# Designing a minibinder for a HigA family protein

The binder covers a mostly helical surface of a bacterial HigA family protein, where a hydrophobic patch is bordered by glutamates on one side and asparagines on the other.

Target sequence: MKMHNPPHVGEIINETLIESNLDIATCANMLNAELSFTQQLVNGQININAELAEKLSRRLGSSPNFWLNIQNNHIKNLTE

Starting binder, 66 residues: NEETAAGRAARRRRLSRIFRRTLMRLLIRLTQQLRELESSPDPEANRRAIESIKDNIEFIMEELAQ

Predicted structure:
Amino acid sequence: MKMHNPPHVGEIINETLIESNLDIATCANMLNAELSFTQQLVNGQININAELAEKLSRRLGSSPNFWLNIQNNHIKNLTE
Amino acid sequence: NEETAAGRAARRRRLSRIFRRTLMRLLIRLTQQLRELESSPDPEANRRAIESIKDNIEFIMEELAQ
């Protein structure tokens, strides 16, 4: 049966941006981050740290622990 | 930089509504994935995935309750 990994935090960010009609450059500005870094994040190519989780909580919502918990479950369940 | 404080607040409220809607869609998707895994021929093979999906569902439900 096909593996059902929990989503990467970047998927949640990307879906929110798309529905908001916000581009990646605006997202980078919101996070006070470089464009290339932000692109890698929404593509699921990099993981967040506590500082970025704090920024995400302030800019998009929820709490830093929510973002870190989603990430930890994604990492813990990476298979094949 | 000429965006007013009222404009910034309105944008943040809109983004917050959209983020919550994104979480609701994710919750629905995870709930369906959970049912599929629990109905599989060998649920023990998927034990870790099932546990992680349940944890994520709980995290999201706690967020949406707030």
């Amino acid at each position: 049966m096909k593996m059902h990994n929990p989503p990467h935090v970047g998927e949640i960010i990307n879906e929110t941006l798309i529905e908001s009609n916000l581009d990646i450059a605006t997202c980078a500005n919101m996070l006070n981050a470089e464009l290339s870094f932000t692109q890698q994040l929404v593509n699921g190519q990099i993981n967040i740290n506590a500082e970025l989780a704090e920024k995400l909580s302030r800019r998009l919502g929820s709490s830093p622990n929510f973002w870190l918990n989603i990430q930890n479950n994604h990492i813990k369940n990476l298979t094949e | 930089n000429e965006e007013t404080a009222a404009g910034r607040a309105a944008r943040r409220r809109r983004l917050s509504r959209i983020f919550r809607r994104t979480l609701m869609r994710l919750l629905i998707r995870l709930t369906q994935q959970l049912r599929e895994l629990e109905s599989s021929p060998d649920p023990e093979a998927n034990r870790r995935a099932i546990e992680s999906i349940k944890d994520n569902i709980e995290f999201i439900m706690e967020e949406l309750a707030q």

Binder helix 1 lays hydrophobic side chains against the target's P7, I12, L60 and W67, and pairs arginines with its E11, E15 and E19. Helix 2 covers the target's F66, N69, I70 and N73. All structures and binding effects here are computed predictions, presumably reasonable but not measured.

## Step 1: F19→L/L26→I/D55→L

Predicted binding is improved over the start. The smaller L19 keeps the phenylalanine's contacts with target G61 and W67 but gives up I12, L60 and S62, while I26 stays on target P7 and leaves I12. L55 rests against target N73, which the aspartate only grazed, and binder L23 and L30 now reach target I12 and P7, respectively.

The hydrophobic face may fit better overall, though no single mutation can take the credit. This becomes the working design.

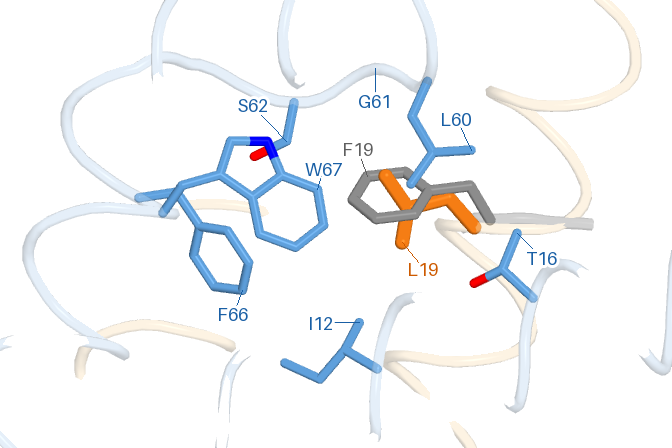
F19→L, with the old side chain gray, the new one orange and target residues, including G61 and W67, blue. The close-ups each come from a single predicted structure, whose polar contacts are dashed; some don't hold up in repeat predictions, and the text doesn't count them.

## Step 2: S16→A

This mutation leaves predicted binding unchanged. Serine only brushes target L60 and G61, and alanine only L60, so the hydroxyl seems to contribute little. The working design keeps S16.

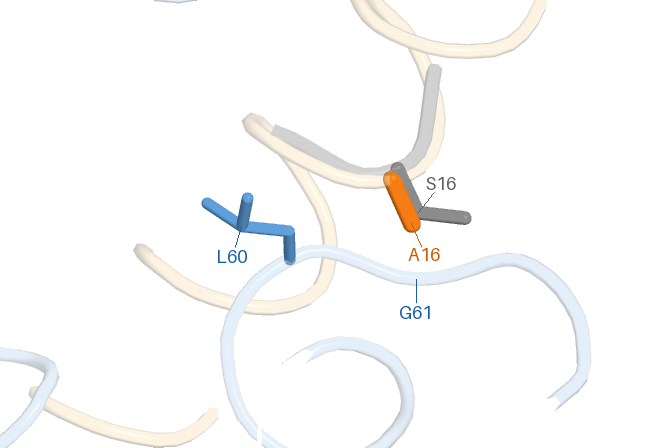
S16→A beside target L60 and G61.

## Step 3: L19→I/R48→M/S52→F

Together, these mutations greatly reduce predicted binding. I19 keeps target W67 but trades G61 for T16 and L60. Neutral M48 cannot form the arginine's salt bridge to target E80. F52 lies against target K76, N77 and E80, without the serine's hydrogen bonds to N73. The lost polar contacts are a plausible cost, as is the altered branching at position 19. None of the mutations is kept.

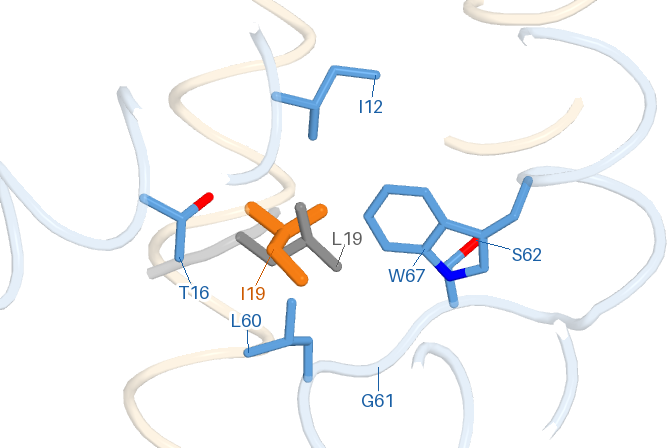
L19→I among target T16, L60, G61 and W67.

## Step 4: L15→V

With valine here, predicted binding is improved. Leucine touched target L22, M30 and L60, whereas valine reaches only M30. Elsewhere, binder R11 gains target T26, and binder T22 and I26 both meet target E15, although binder I18 loses target T16 and binder F59 loses target F66. A shorter side chain may let helix 1 settle more favorably. V15 joins the working design.

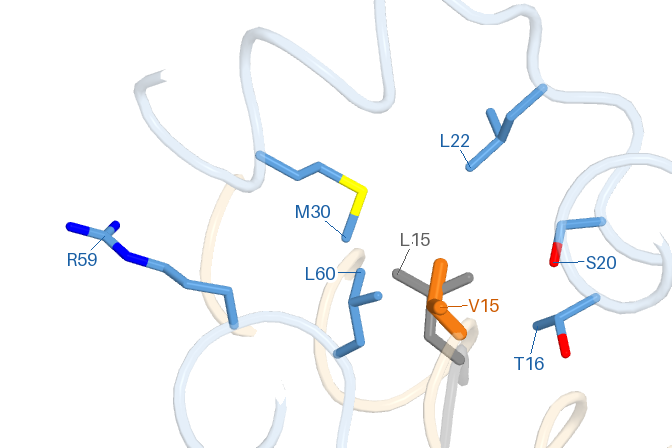
L15→V near target L22, M30 and L60.

## Step 5: Q33→L

Predicted binding is unchanged. Glutamine skims target M3 and leucine skims target H4, so the added hydrophobic surface apparently finds little to bury itself against. Q33 stays.

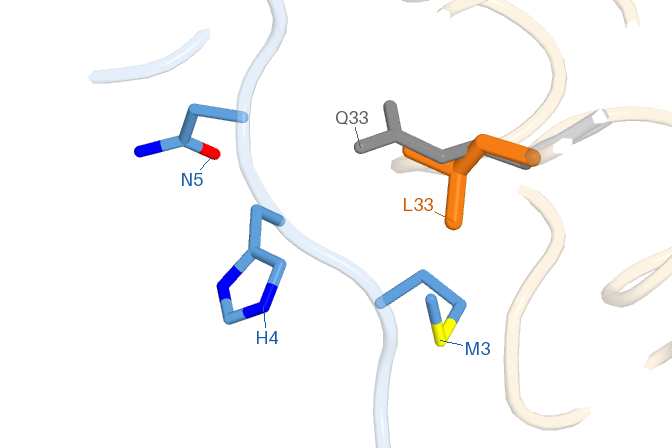
Q33→L beside target M3, H4 and N5.

## Step 6: F59→L

Replacing the ring reduces predicted binding. Both side chains sit against target N69 and I70, so the contacts do not explain the difference. The broader aromatic face may cover this part of the helix better, and the working design retains it.

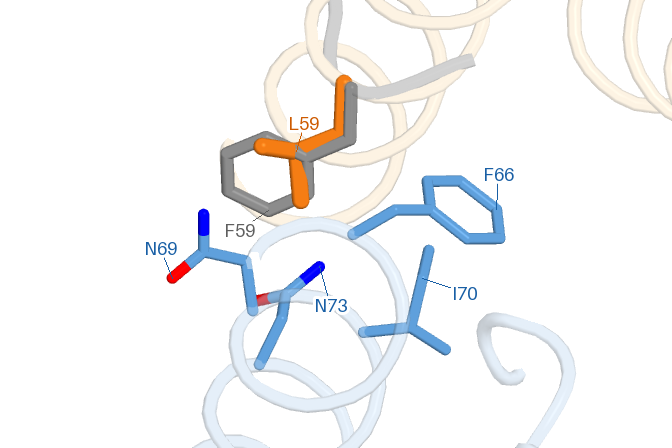
F59→L with target F66, N69, I70 and N73.

## Step 7: Q33→T/S52→A/F59→L

Predicted binding is reduced for this combination. T33 loses the glutamine's faint contact with target M3. A52 keeps the backbone hydrogen bond to target N73 and touches N77, but lacks the hydroxyl that also bonded to N73. L59 again meets target N69 and I70. Since F59→L is unfavorable alone, it could account for the result. The set is dropped.

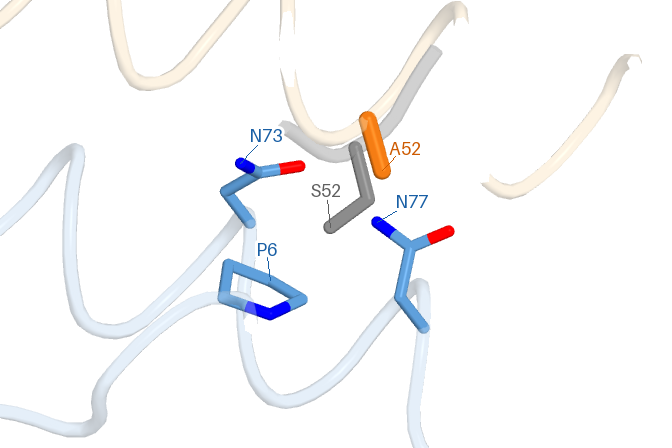
S52→A near target P6, N73 and N77.

## Step 8: R12→D/A49→L/F59→L

This set reduces predicted binding. D12 forms a salt bridge with target R59 in place of the arginine's hydrogen bonds to the backbone of target S57 and R58, but binder R11 now lies near that same positive R59. L49 reaches target N5, where alanine only grazed M3 and H4. L59 keeps the ring's partners, yet may again be the liability. Nothing is carried forward.

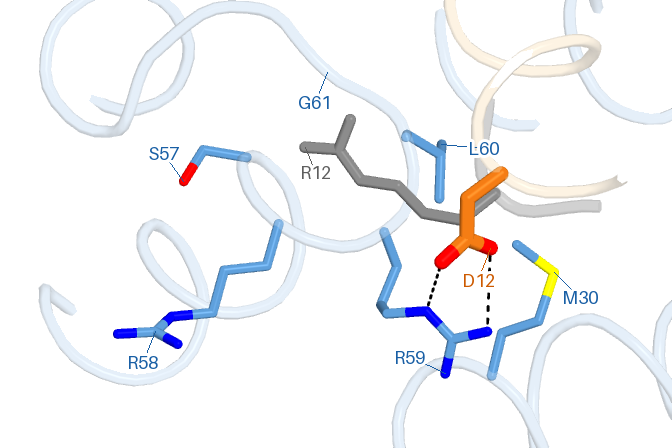
R12→D beside target S57, R58 and R59.

## Step 9: R29→E

Reversing this charge leaves predicted binding unchanged. The arginine's salt bridge to target E15 disappears, and glutamate makes only a glancing contact with target M3. Binder R25, one helical turn away, takes up the pairing with E15, which may compensate. R29 remains in the working design.

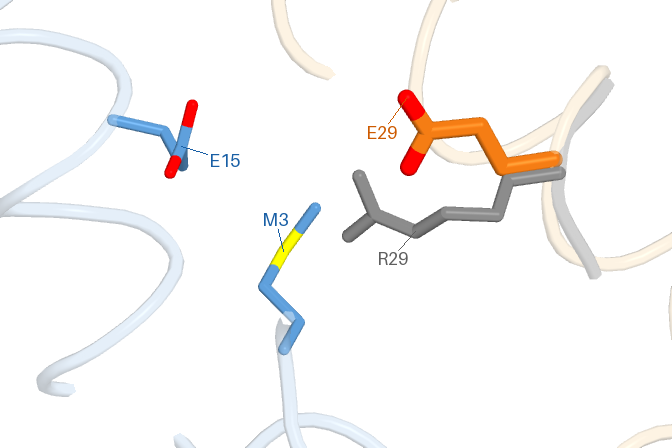
R29→E with target M3 and E15.

## Step 10: A49→I/I53→P/E63→L

Predicted binding is sharply reduced. L63 still touches target F66 but cannot reproduce the glutamate's hydrogen bonds to target S62 and S63. Positions 49 and 53 have little target contact before or after, although proline, lacking a backbone NH, may disturb helix 2. Either the lost bonds or the proline could be responsible, and the set is discarded.

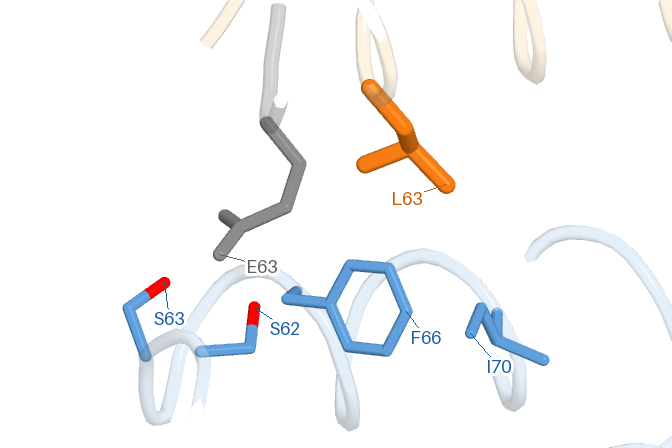
E63→L beside target S62, S63 and F66.

## Step 11: L19→F/Q33→L/F59→Q

The result is a large reduction in predicted binding. F19 regains target I12, L60 and S62 while leaving T16, and binder R11 and V15 come away from target M30. Polar Q59 holds target N69 but loses hydrophobic I70. L33 touches target M3; because that mutation is neutral alone, positions 19 and 59 are the likelier causes. The working design stays as it is.

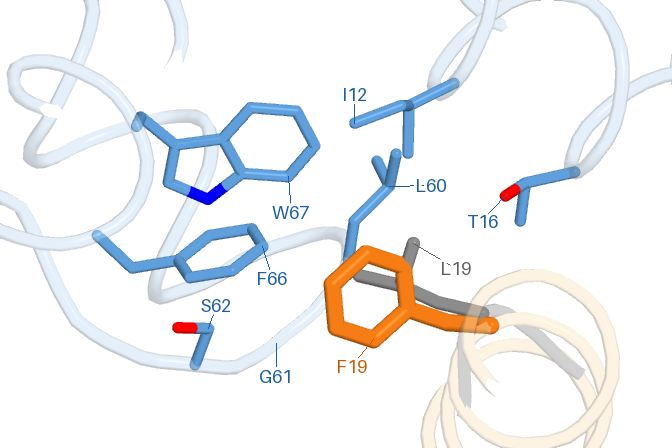
L19→F among target I12, L60, G61, S62 and W67.

## Step 12: T22→V/R48→H/F59→L

Here predicted binding is reduced. V22 lies against target E15 just as threonine did. The shorter H48 loses the arginine's hydrogen bonds to the backbone of target K76 and N77, and L59 keeps target N69 but not I70. These losses suggest that helix 2 bears the cost. The mutations are set aside.

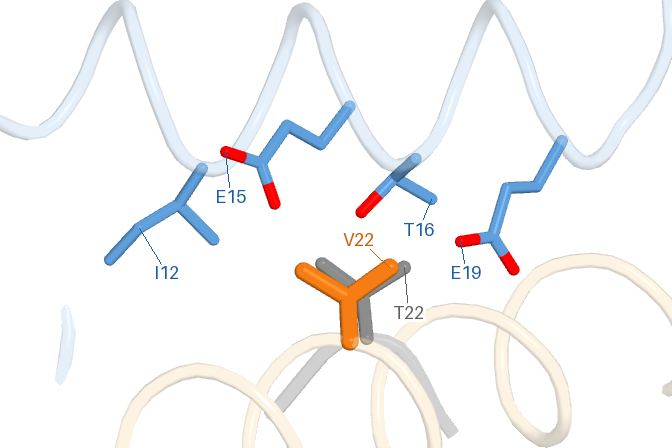
T22→V near target I12, E15, T16 and E19.

## Step 13: R11→W/R25→A/N56→Q

These mutations strongly reduce predicted binding. W11 adds target L22 to the arginine's partners, T26 and M30. Q56 keeps target P6 and N73, adding I70 and a hydrogen bond to the P7 backbone. However, A25 gives up the salt bridge to target E19, and binder E63 loses its hydrogen bonds to target S63. The losses may outweigh the extra packing, and the set is not adopted.

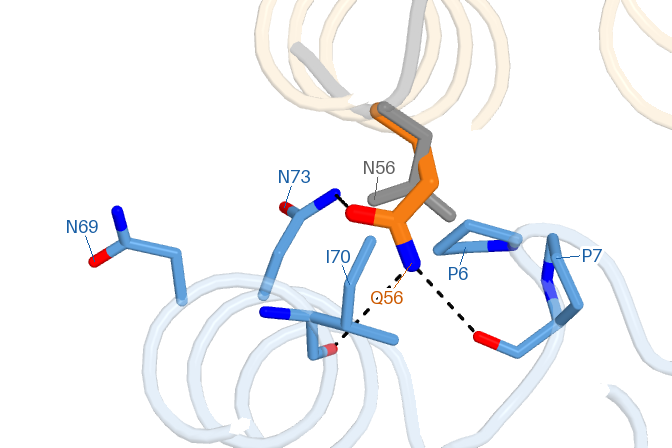
N56→Q among target P6, P7, I70 and N73.

## Step 14: R12→T/R14→K/E36→K

Predicted binding is essentially unchanged. T12 loses hydrogen bonds to the target backbone at S57 and R58, and K14 loses the one at S20. Position 36 makes no lasting target contact with either charge. These arginine contacts thus appear dispensable, though the working design is left as it is.

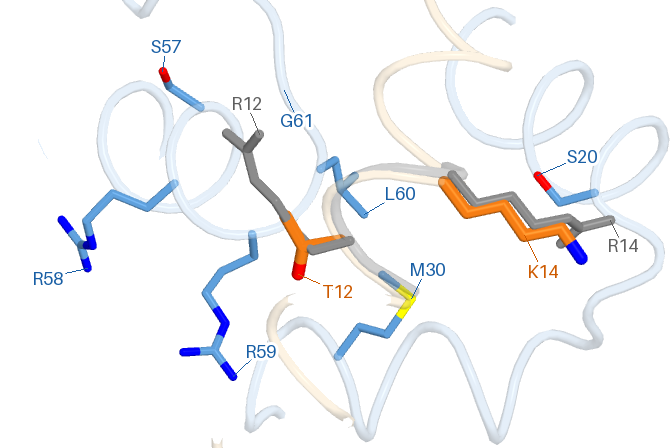
R12→T/R14→K with target S20, S57, R58 and R59.

## Step 15: R12→D/N56→A/F59→L

The combination leaves predicted binding unchanged. D12 again swaps backbone hydrogen bonds for a salt bridge to target R59. A56 loses the asparagine's packing against target P6 and its hydrogen bond to N73, while L59 stays on target N69 and I70. Something apparently offsets the usual cost of F59→L, but the contacts do not show what. The set is not kept.

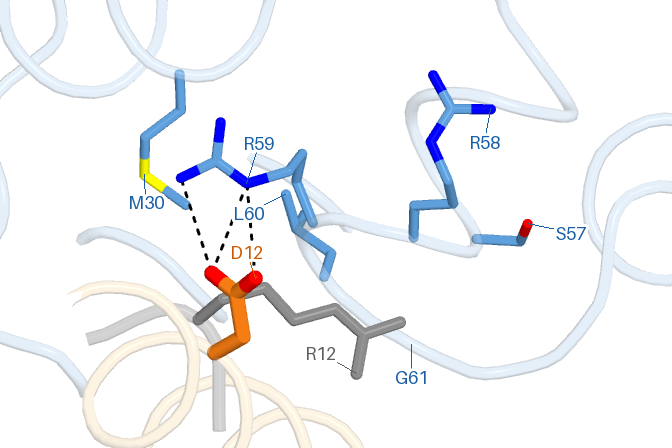
R12→D near target M30, S57, R58 and R59.

## Step 16: E36→V

Predicted binding is unchanged by this mutation. Neither glutamate nor valine holds a contact with the target, consistent with a position outside the interface. E36 stays.

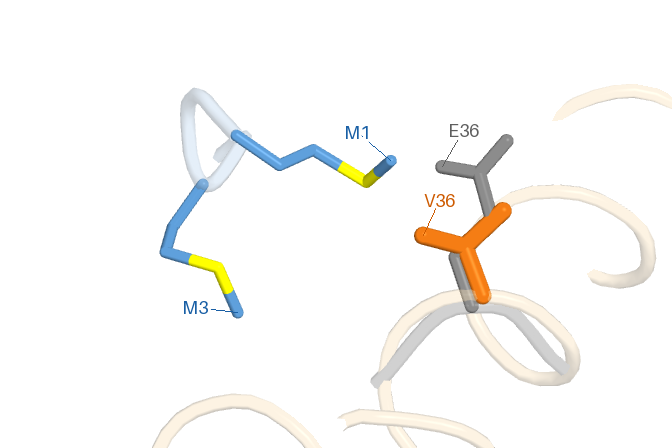
E36→V with target M1 and M3.

## The resulting design

The best design is the one from step 4, which carries L15→V/F19→L/L26→I/D55→L. Its predicted binding is improved over the start, and its interface is modelled with confidence.

Final sequence: NEETAAGRAARRRRVSRILRRTLMRILIRLTQQLRELESSPDPEANRRAIESIKLNIEFIMEELAQ

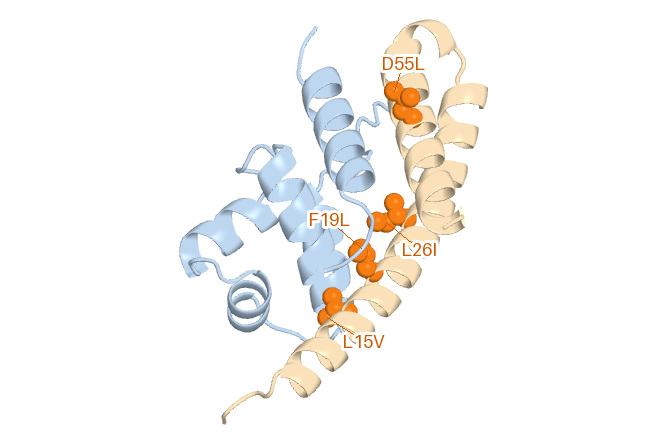
The final complex, with the target pale blue, the binder pale orange and side chains that differ from the start as orange spheres.

## What this target wants from a binder

On helix 1, the predictions favor aliphatic side chains of modest size: V15 against target M30, L19 against target T16, G61 and W67, L23 against target F66, and I26 and L30 around target P7. Only valine's benefit is shown in isolation. Beside this strip, they favor an arginine within reach of target E15 or E19, with R29 replaceable when R25 is present.

On helix 2, they favor aromatic F59 over target N69 and I70, flanked by L55 on target N73 and I60 on target F66. They also favor hydrogen bonding from R48 to the target backbone at K76 and N77, from S52 to target N73, and from E63 to target S62 and S63, although that evidence comes from combined mutations.

Binder positions 12, 14, 16, 33 and 36 appear tolerant. The predictions argue against removing the ring at 59 in most settings and, less certainly, against phenylalanine or isoleucine at 19, proline within helix 2, and nonpolar replacements for R25, R48, S52 or E63.